# Side-chain swaps in a minibinder against a BON domain protein

Target, a BON domain-containing protein from Hyphomicrobiales: MAWWIPGSRDVINGIAVTPPEQDAPILVEEAVRLALEKDPLVDAAQVRVGVRRRVVRLTGWTKTEAIRAAAEADAWFVFSVDDVINEIEVGS

Starting minibinder, 92 residues: SIIYTYGLSEEELKKVEDIAKKVKKVGKGDEVPLENGTYIKKSENTHLFEIDNLKIAIKIDKENGTLEVIVRKIDDDGNPIGIAIMIIDDLQ

Predicted starting complex, target first:
Amino acid sequence: MAWWIPGSRDVINGIAVTPPEQDAPILVEEAVRLALEKDPLVDAAQVRVGVRRRVVRLTGWTKTEAIRAAAEADAWFVFSVDDVINEIEVGS
Amino acid sequence: SIIYTYGLSEEELKKVEDIAKKVKKVGKGDEVPLENGTYIKKSENTHLFEIDNLKIAIKIDKENGTLEVIVRKIDDDGNPIGIAIMIIDDLQ
Repeated sequence: MAWWIPGSRDVINGIAVTPPEQDAPILVEEAVRLALEKDPLVDAAQVRVGVRRRVVRLTGWTKTEAIRAAAEADAWFVFSVDDVINEIEVGS
Repeated sequence: SIIYTYGLSEEELKKVEDIAKKVKKVGKGDEVPLENGTYIKKSENTHLFEIDNLKIAIKIDKENGTLEVIVRKIDDDGNPIGIAIMIIDDLQ
């Protein structure tokens, strides 16, 4: 087993792939943001992501309810998310 | 009723709807039996699971007596190739 690879940023930063994998709010926030950016229905620039502990709060604006729901689903499927508070406003 | 759908067949949509109705019938803390699926996450008001290549998130809105259902169809590389968003209402 050789999951310690020289030159890896995760290893270089002293962060190992170990128990607090996504307990840190900044790591959860980054994972949610990446999920939103990958979702072709969601304009990630119009959605703000806040994380406290394992609760994700979504704010901002989407054009339709369908897009609002898609953004929320993206947050729910991130590992280590316990709850999602969806405060995104649906526009016109 | 279906709010938005893309890339899913009517058979896939009906399967999801039928499973979502079973979620409404199970008791607090119980899981819906999945024939060819795996539970990802469950809480009091949330059921997340995967059946075949469909990731399904179901959120129970006790105040309105509805279920919000979000389905992501995923290809072999993990890319979203389909989505459906539904609301299941007891009074229908």

The site centres on the target's helical stretch from Glu65 to Phe77, which offers small alanines, acidic side chains and the rings of Trp76 and Phe77. Target residues 38–41 and 78–82 flank it. Every structure and binding effect here is computed by a structure predictor, not measured. Each candidate is made from and compared with the incumbent, the best design so far.

## Lys41Pro + Leu48Glu

What do these swaps in strands 1 and 2 do?

Result: Computed binding goes down, with no reliable pose. Binder Lys41 hydrogen-bonds to the backbone of target Val81, and binder Leu48 rests on target Trp76 and Phe77. Proline cannot donate that bond and glutamate suits rings poorly, so either could be responsible.

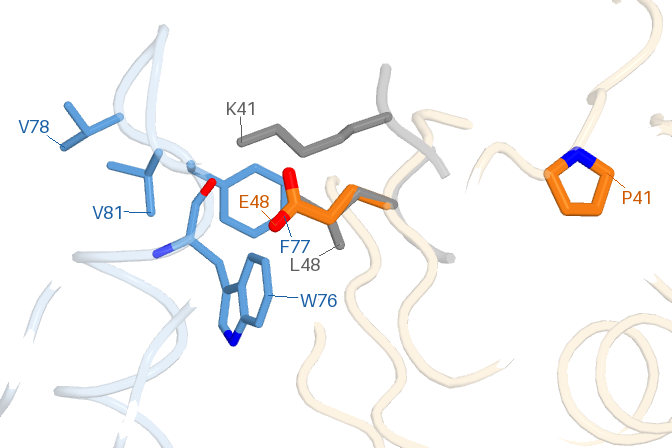
Leu48Glu and Lys41Pro, laid onto the earlier pose near target Trp76, Phe77 and Val81, with old side chains gray, new ones orange and target residues blue. Each close-up shows one of several predicted models, with close polar atoms joined by dashes; only those that persist from model to model count as bonds in the text.

## Arg72Asn

How does asparagine fare in strand 4?

Result: Computed binding falls, and the model cannot place the binder confidently. Binder Arg72 forms a salt bridge with target Asp74, which a short, neutral asparagine cannot reproduce.

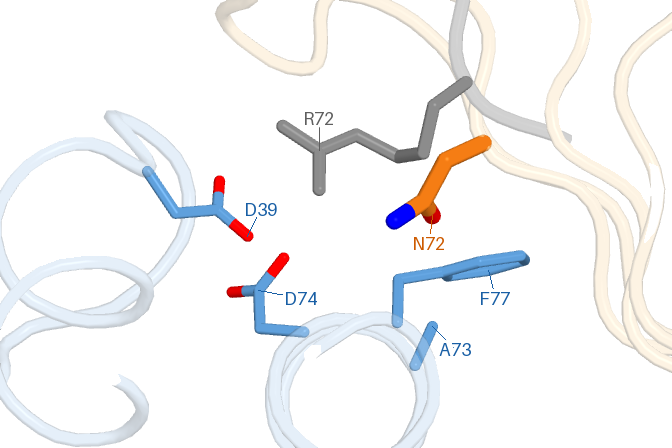
Arg72Asn with target Asp39, Asp74 and Phe77.

## Ile56Tyr

What does a ring do here in strand 3?

Result: Computed binding holds about level, and the incumbent stays. The pose shifts, but either side chain only grazes target Phe77, suggesting a peripheral position.

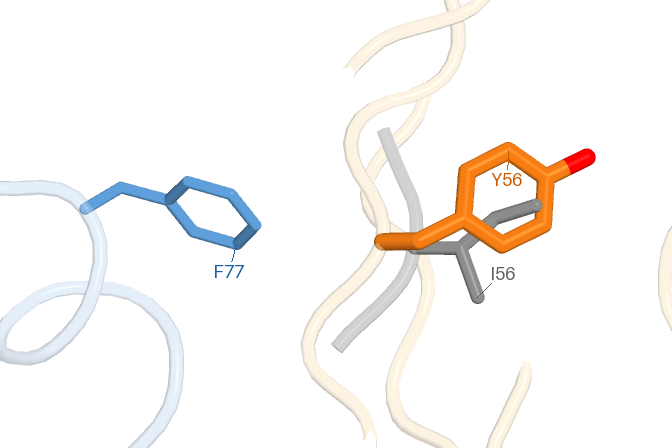
Ile56Tyr with target Phe77.

## Ala57Leu

And leucine at the next position in strand 3?

Result: Computed binding goes up sharply, making this the incumbent. Alanine touches target Phe77, whereas leucine lies against Trp76 in a shifted pose, probably filling the space beside that ring better. Binder Lys42 takes over from Lys41 at the backbone of target Val81, and binder Glu50 meets target Phe77.

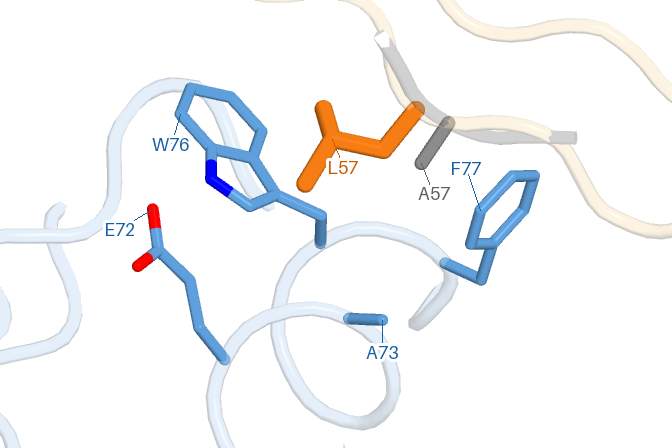
Ala57Leu with target Ala73, Trp76 and Phe77.

## Lys42Leu + Pro80Leu

What follows from leucines in strand 1 and a loop?

Result: Computed binding drops steeply, and no dependable pose emerges. Leucine cannot make binder Lys42's side-chain hydrogen bond to target Val81. Replacing Pro80, which sits against target Asp39, may also loosen the binder's loop.

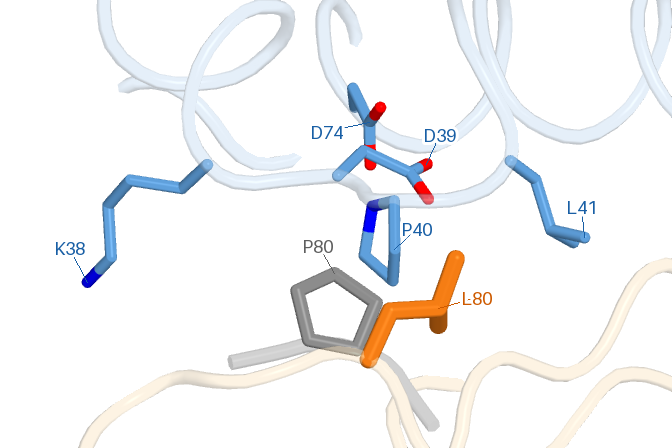
Pro80Leu, laid onto the earlier pose near target Lys38, Asp39 and Leu41.

## Leu48Tyr + Ile83Met

How do tyrosine in strand 2 and methionine in a loop compare?

Result: Computed binding goes far down. In a shifted pose, binder Tyr48 keeps target Phe77 but loses Trp76, while binder Met83 keeps target Ala70 but loses Leu41. Either may fit less well than the branched side chain it replaces.

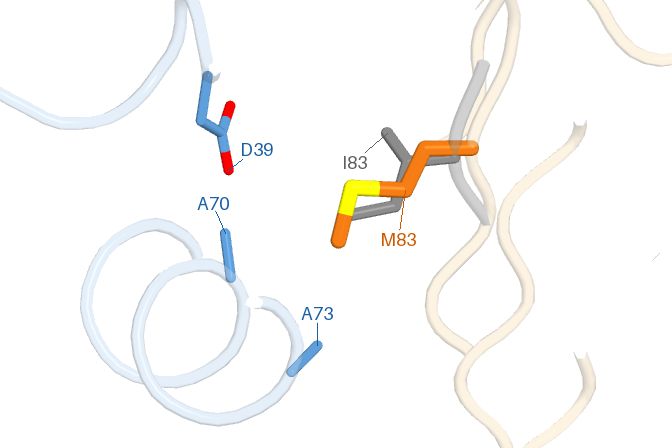
Ile83Met with target Asp39, Ala70 and Ala73, the old binder laid onto the new pose.

## Arg72Met

What about methionine in strand 4?

Result: There is a large fall in computed binding. Methionine lies on target Ala73 and Phe77 but forfeits the arginine's salt bridges to Asp39 and Asp74. Together with the asparagine candidate, this suggests that the positive charge matters.

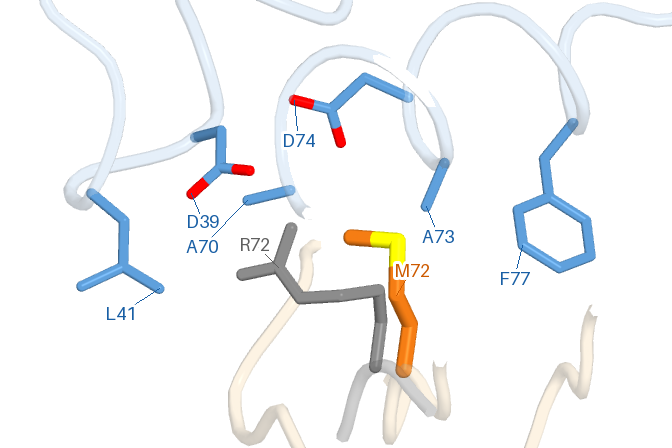
Arg72Met with target Asp39, Ala73, Asp74 and Phe77.

## Ile56Leu + Asn79Trp

What happens with these strand 3 and loop swaps?

Result: Computed binding goes down heavily. Binder Leu56 still only brushes target Phe77, while binder Trp79 makes fuller contact with target Lys38. Elsewhere, binder Lys42 loses target Trp76 and Val81, which may outweigh the added contact.

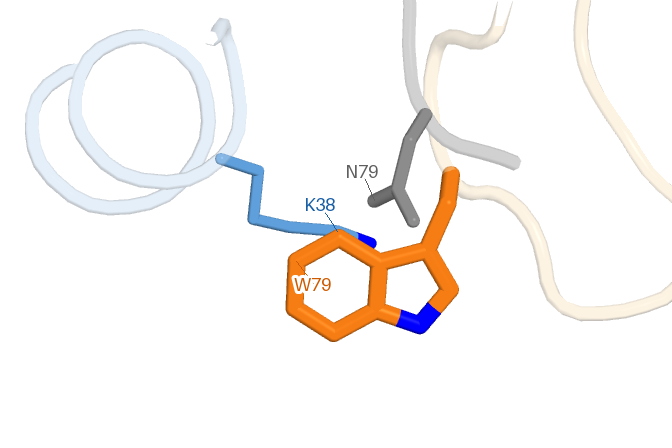
Asn79Trp with target Lys38.

## Leu48Met + Leu57Arg

How does this pair in strands 2 and 3 fare?

Result: Computed binding sinks a long way. Binder Met48 keeps target Trp76 and Phe77. As the pose shifts, binder Arg57 reaches both rings and forms a salt bridge with target Glu72, but binder Lys59 loses its own bridge there. The new charge seems merely to displace an existing partner.

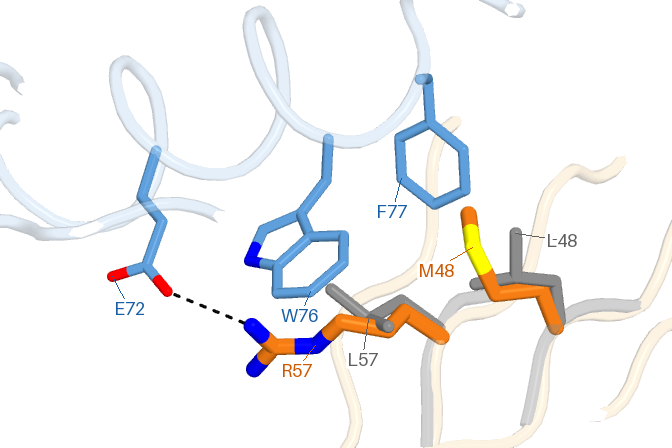
Leu57Arg and Leu48Met with target Glu72, Trp76 and Phe77, the old binder laid onto the new pose.

## Lys55Gln + Lys59His

What comes of replacing these strand 3 lysines?

Result: Computed binding goes down greatly. Binder Gln55 still lies on target Phe77. Binder His59 touches target Trp76 but offers Glu72 a hydrogen bond in place of a salt bridge, probably a poorer match for an acid. Binder Lys42 also loses its contacts.

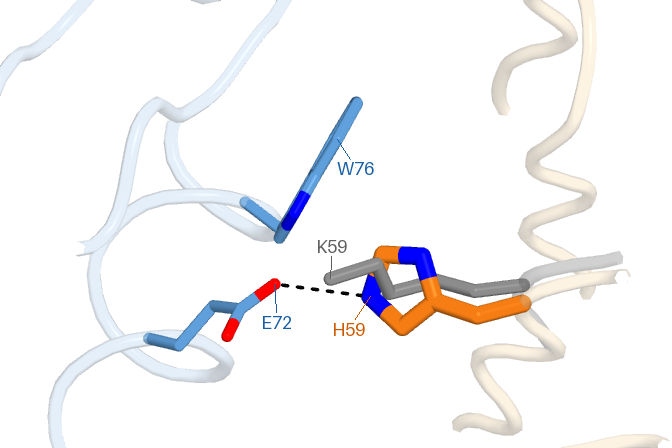
Lys59His with target Glu72 and Trp76.

## Leu57Met

How does an unbranched side chain do in strand 3?

Result: Computed binding declines. Methionine adds target Glu72 and Ala73 to the Trp76 contact, while binder Arg72 comes away from target Ala70 and Ala73. Leucine's compact shape may suit this spot better than a longer, flexible chain.

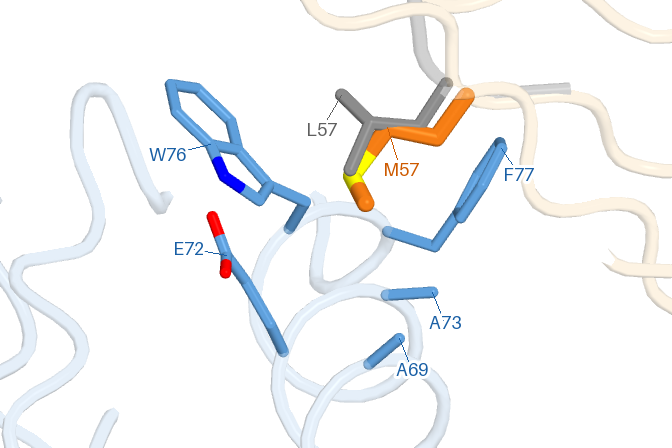
Leu57Met with target Glu72, Ala73 and Trp76.

## Lys55Met + Asn79Val

What do nonpolar swaps in strand 3 and a loop bring?

Result: Computed binding goes down. Binder Met55 retains target Phe77 and binder Val79 still skims target Lys38, so local contacts explain little. Binder Lys42 and Leu48 both lose target Trp76, which may be the cost.

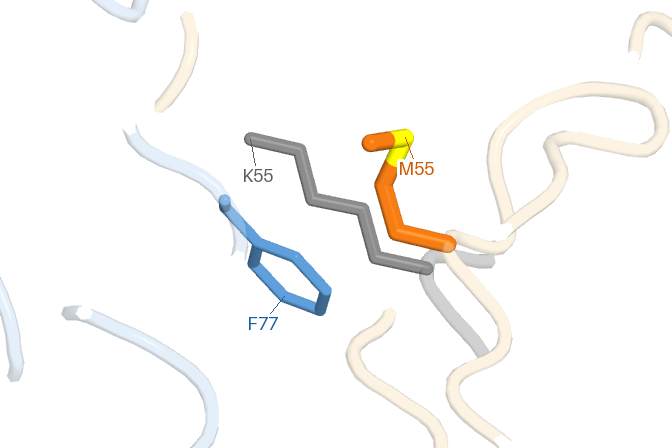
Lys55Met with target Phe77.

## Ile56Val + Leu57Gln

What is the effect of these neighbouring strand 3 swaps?

Result: Computed binding falls substantially. Binder Val56 stays marginal. Binder Gln57 touches and hydrogen-bonds to target Trp76, yet binder Lys42 loses its hold. A polar amide may be a poor substitute for leucine against this ring.

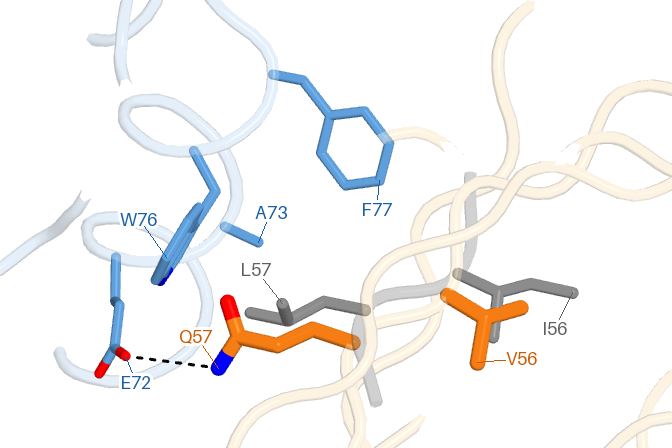
Leu57Gln and Ile56Val with target Trp76 and Phe77.

## Glu35Lys + Ile83Leu

How does this pair of loop swaps do?

Result: Computed binding goes up, and both swaps enter the incumbent. Binder Leu83 adds target Ala66 to its contacts with Leu41 and Ala70, and binder Leu57 gains target Ala73. Binder position 35 has no steady contact, though reversing its charge could suit an acidic target. Neither swap is tested alone.

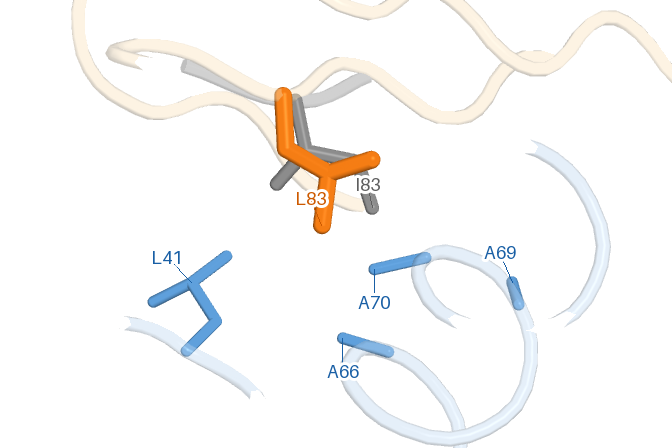
Ile83Leu with target Leu41, Ala66 and Ala70.

## Leu57Ala

What if alanine returns to strand 3?

Result: Computed binding goes down steeply. Alanine touches target Trp76 and Phe77 but loses Ala73, and binder Lys42 lets go of target Trp76 and Val81. Leucine's bulk appears to support the surrounding arrangement.

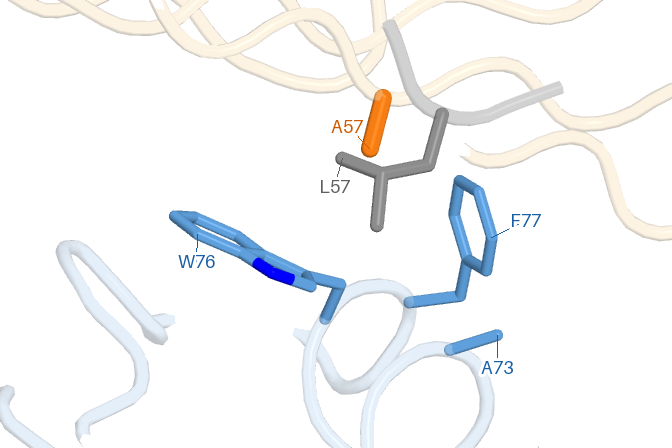
Leu57Ala with target Ala73, Trp76 and Phe77.

## Glu44Asp + Leu83Lys

What do these two loop swaps do?

Result: Computed binding rises, and this candidate becomes the incumbent. The swapped residues' contacts do not explain it: binder position 44 has no steady partner, and binder Lys83 gives up leucine's packing and only grazes target Leu41. However, binder Lys42 gains hydrogen bonds to the backbone of target Trp76, Val78 and Phe79, a possible indirect benefit.

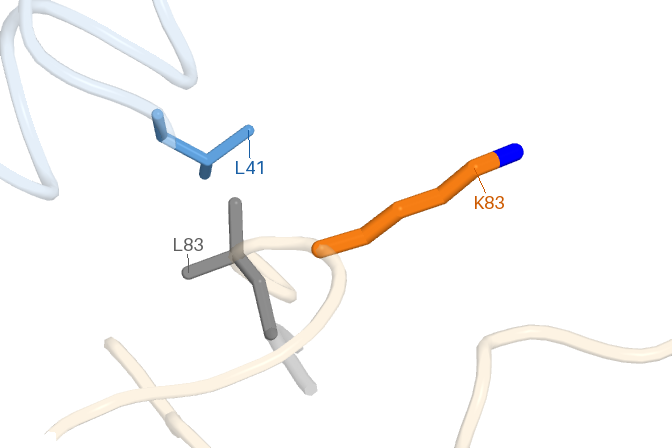
Leu83Lys with target Leu41, the old binder laid onto the new pose.

## Leu48Met

How does methionine fare by itself in strand 2?

Result: Computed binding goes far down. Both side chains lie against target Trp76 and Phe77, so the contacts give no explanation. Leucine's branched shape may simply fit the rings better.

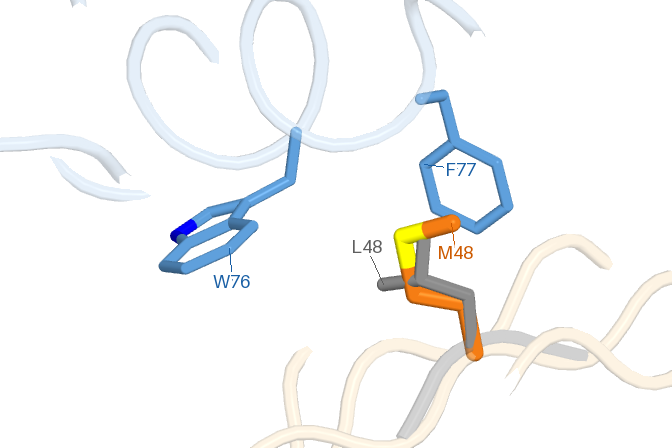
Leu48Met with target Trp76 and Phe77.

## What the target wants

The overall best design: SIIYTYGLSEEELKKVEDIAKKVKKVGKGDEVPLKNGTYIKKSDNTHLFEIDNLKILIKIDKENGTLEVIVRKIDDDGNPIGKAIMIIDDLQ

It carries Glu35Lys, Glu44Asp, Ala57Leu and Ile83Lys. Its computed binding is far above the start's, and its interface is predicted with confidence.

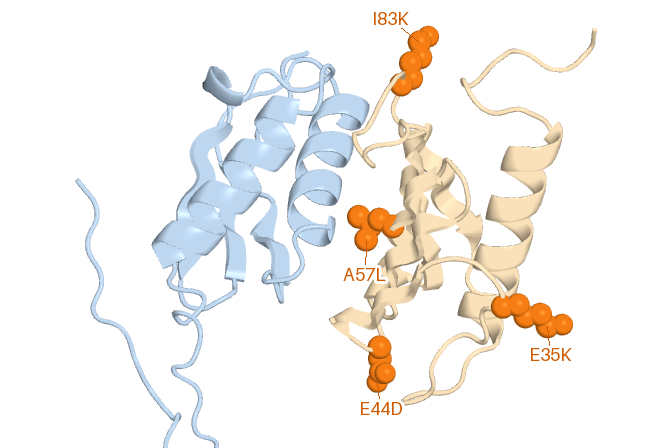
The final complex, with the target pale blue, the binder pale orange and side chains that differ from the start as orange spheres.

The predictions favor a compact hydrophobic core, with binder Leu48 on target Trp76 and Phe77, and binder Leu57 on target Ala73 and Trp76. Even methionine lowers computed binding at either position, as does alanine at 57. Binder Thr46 and Lys55 also border the rings, while binder Ile70, Ala84 and Met86 cover the Glu65–Ala69 part of the target helix, though positions 46, 70, 84 and 86 are never varied.

Around that core, they favor long, positive side chains. Binder Lys42 hydrogen-bonds to the target backbone between Trp76 and Val81, binder Lys59 pairs with target Glu72, and binder Arg72 pairs with target Asp39. The evidence is most direct for Arg72, since the lysines change only in paired swaps. Binder position 83 need not be hydrophobic.

The predictions argue against neutralizing those charges, putting polar residues in the core, or adding contacts that unseat existing ones.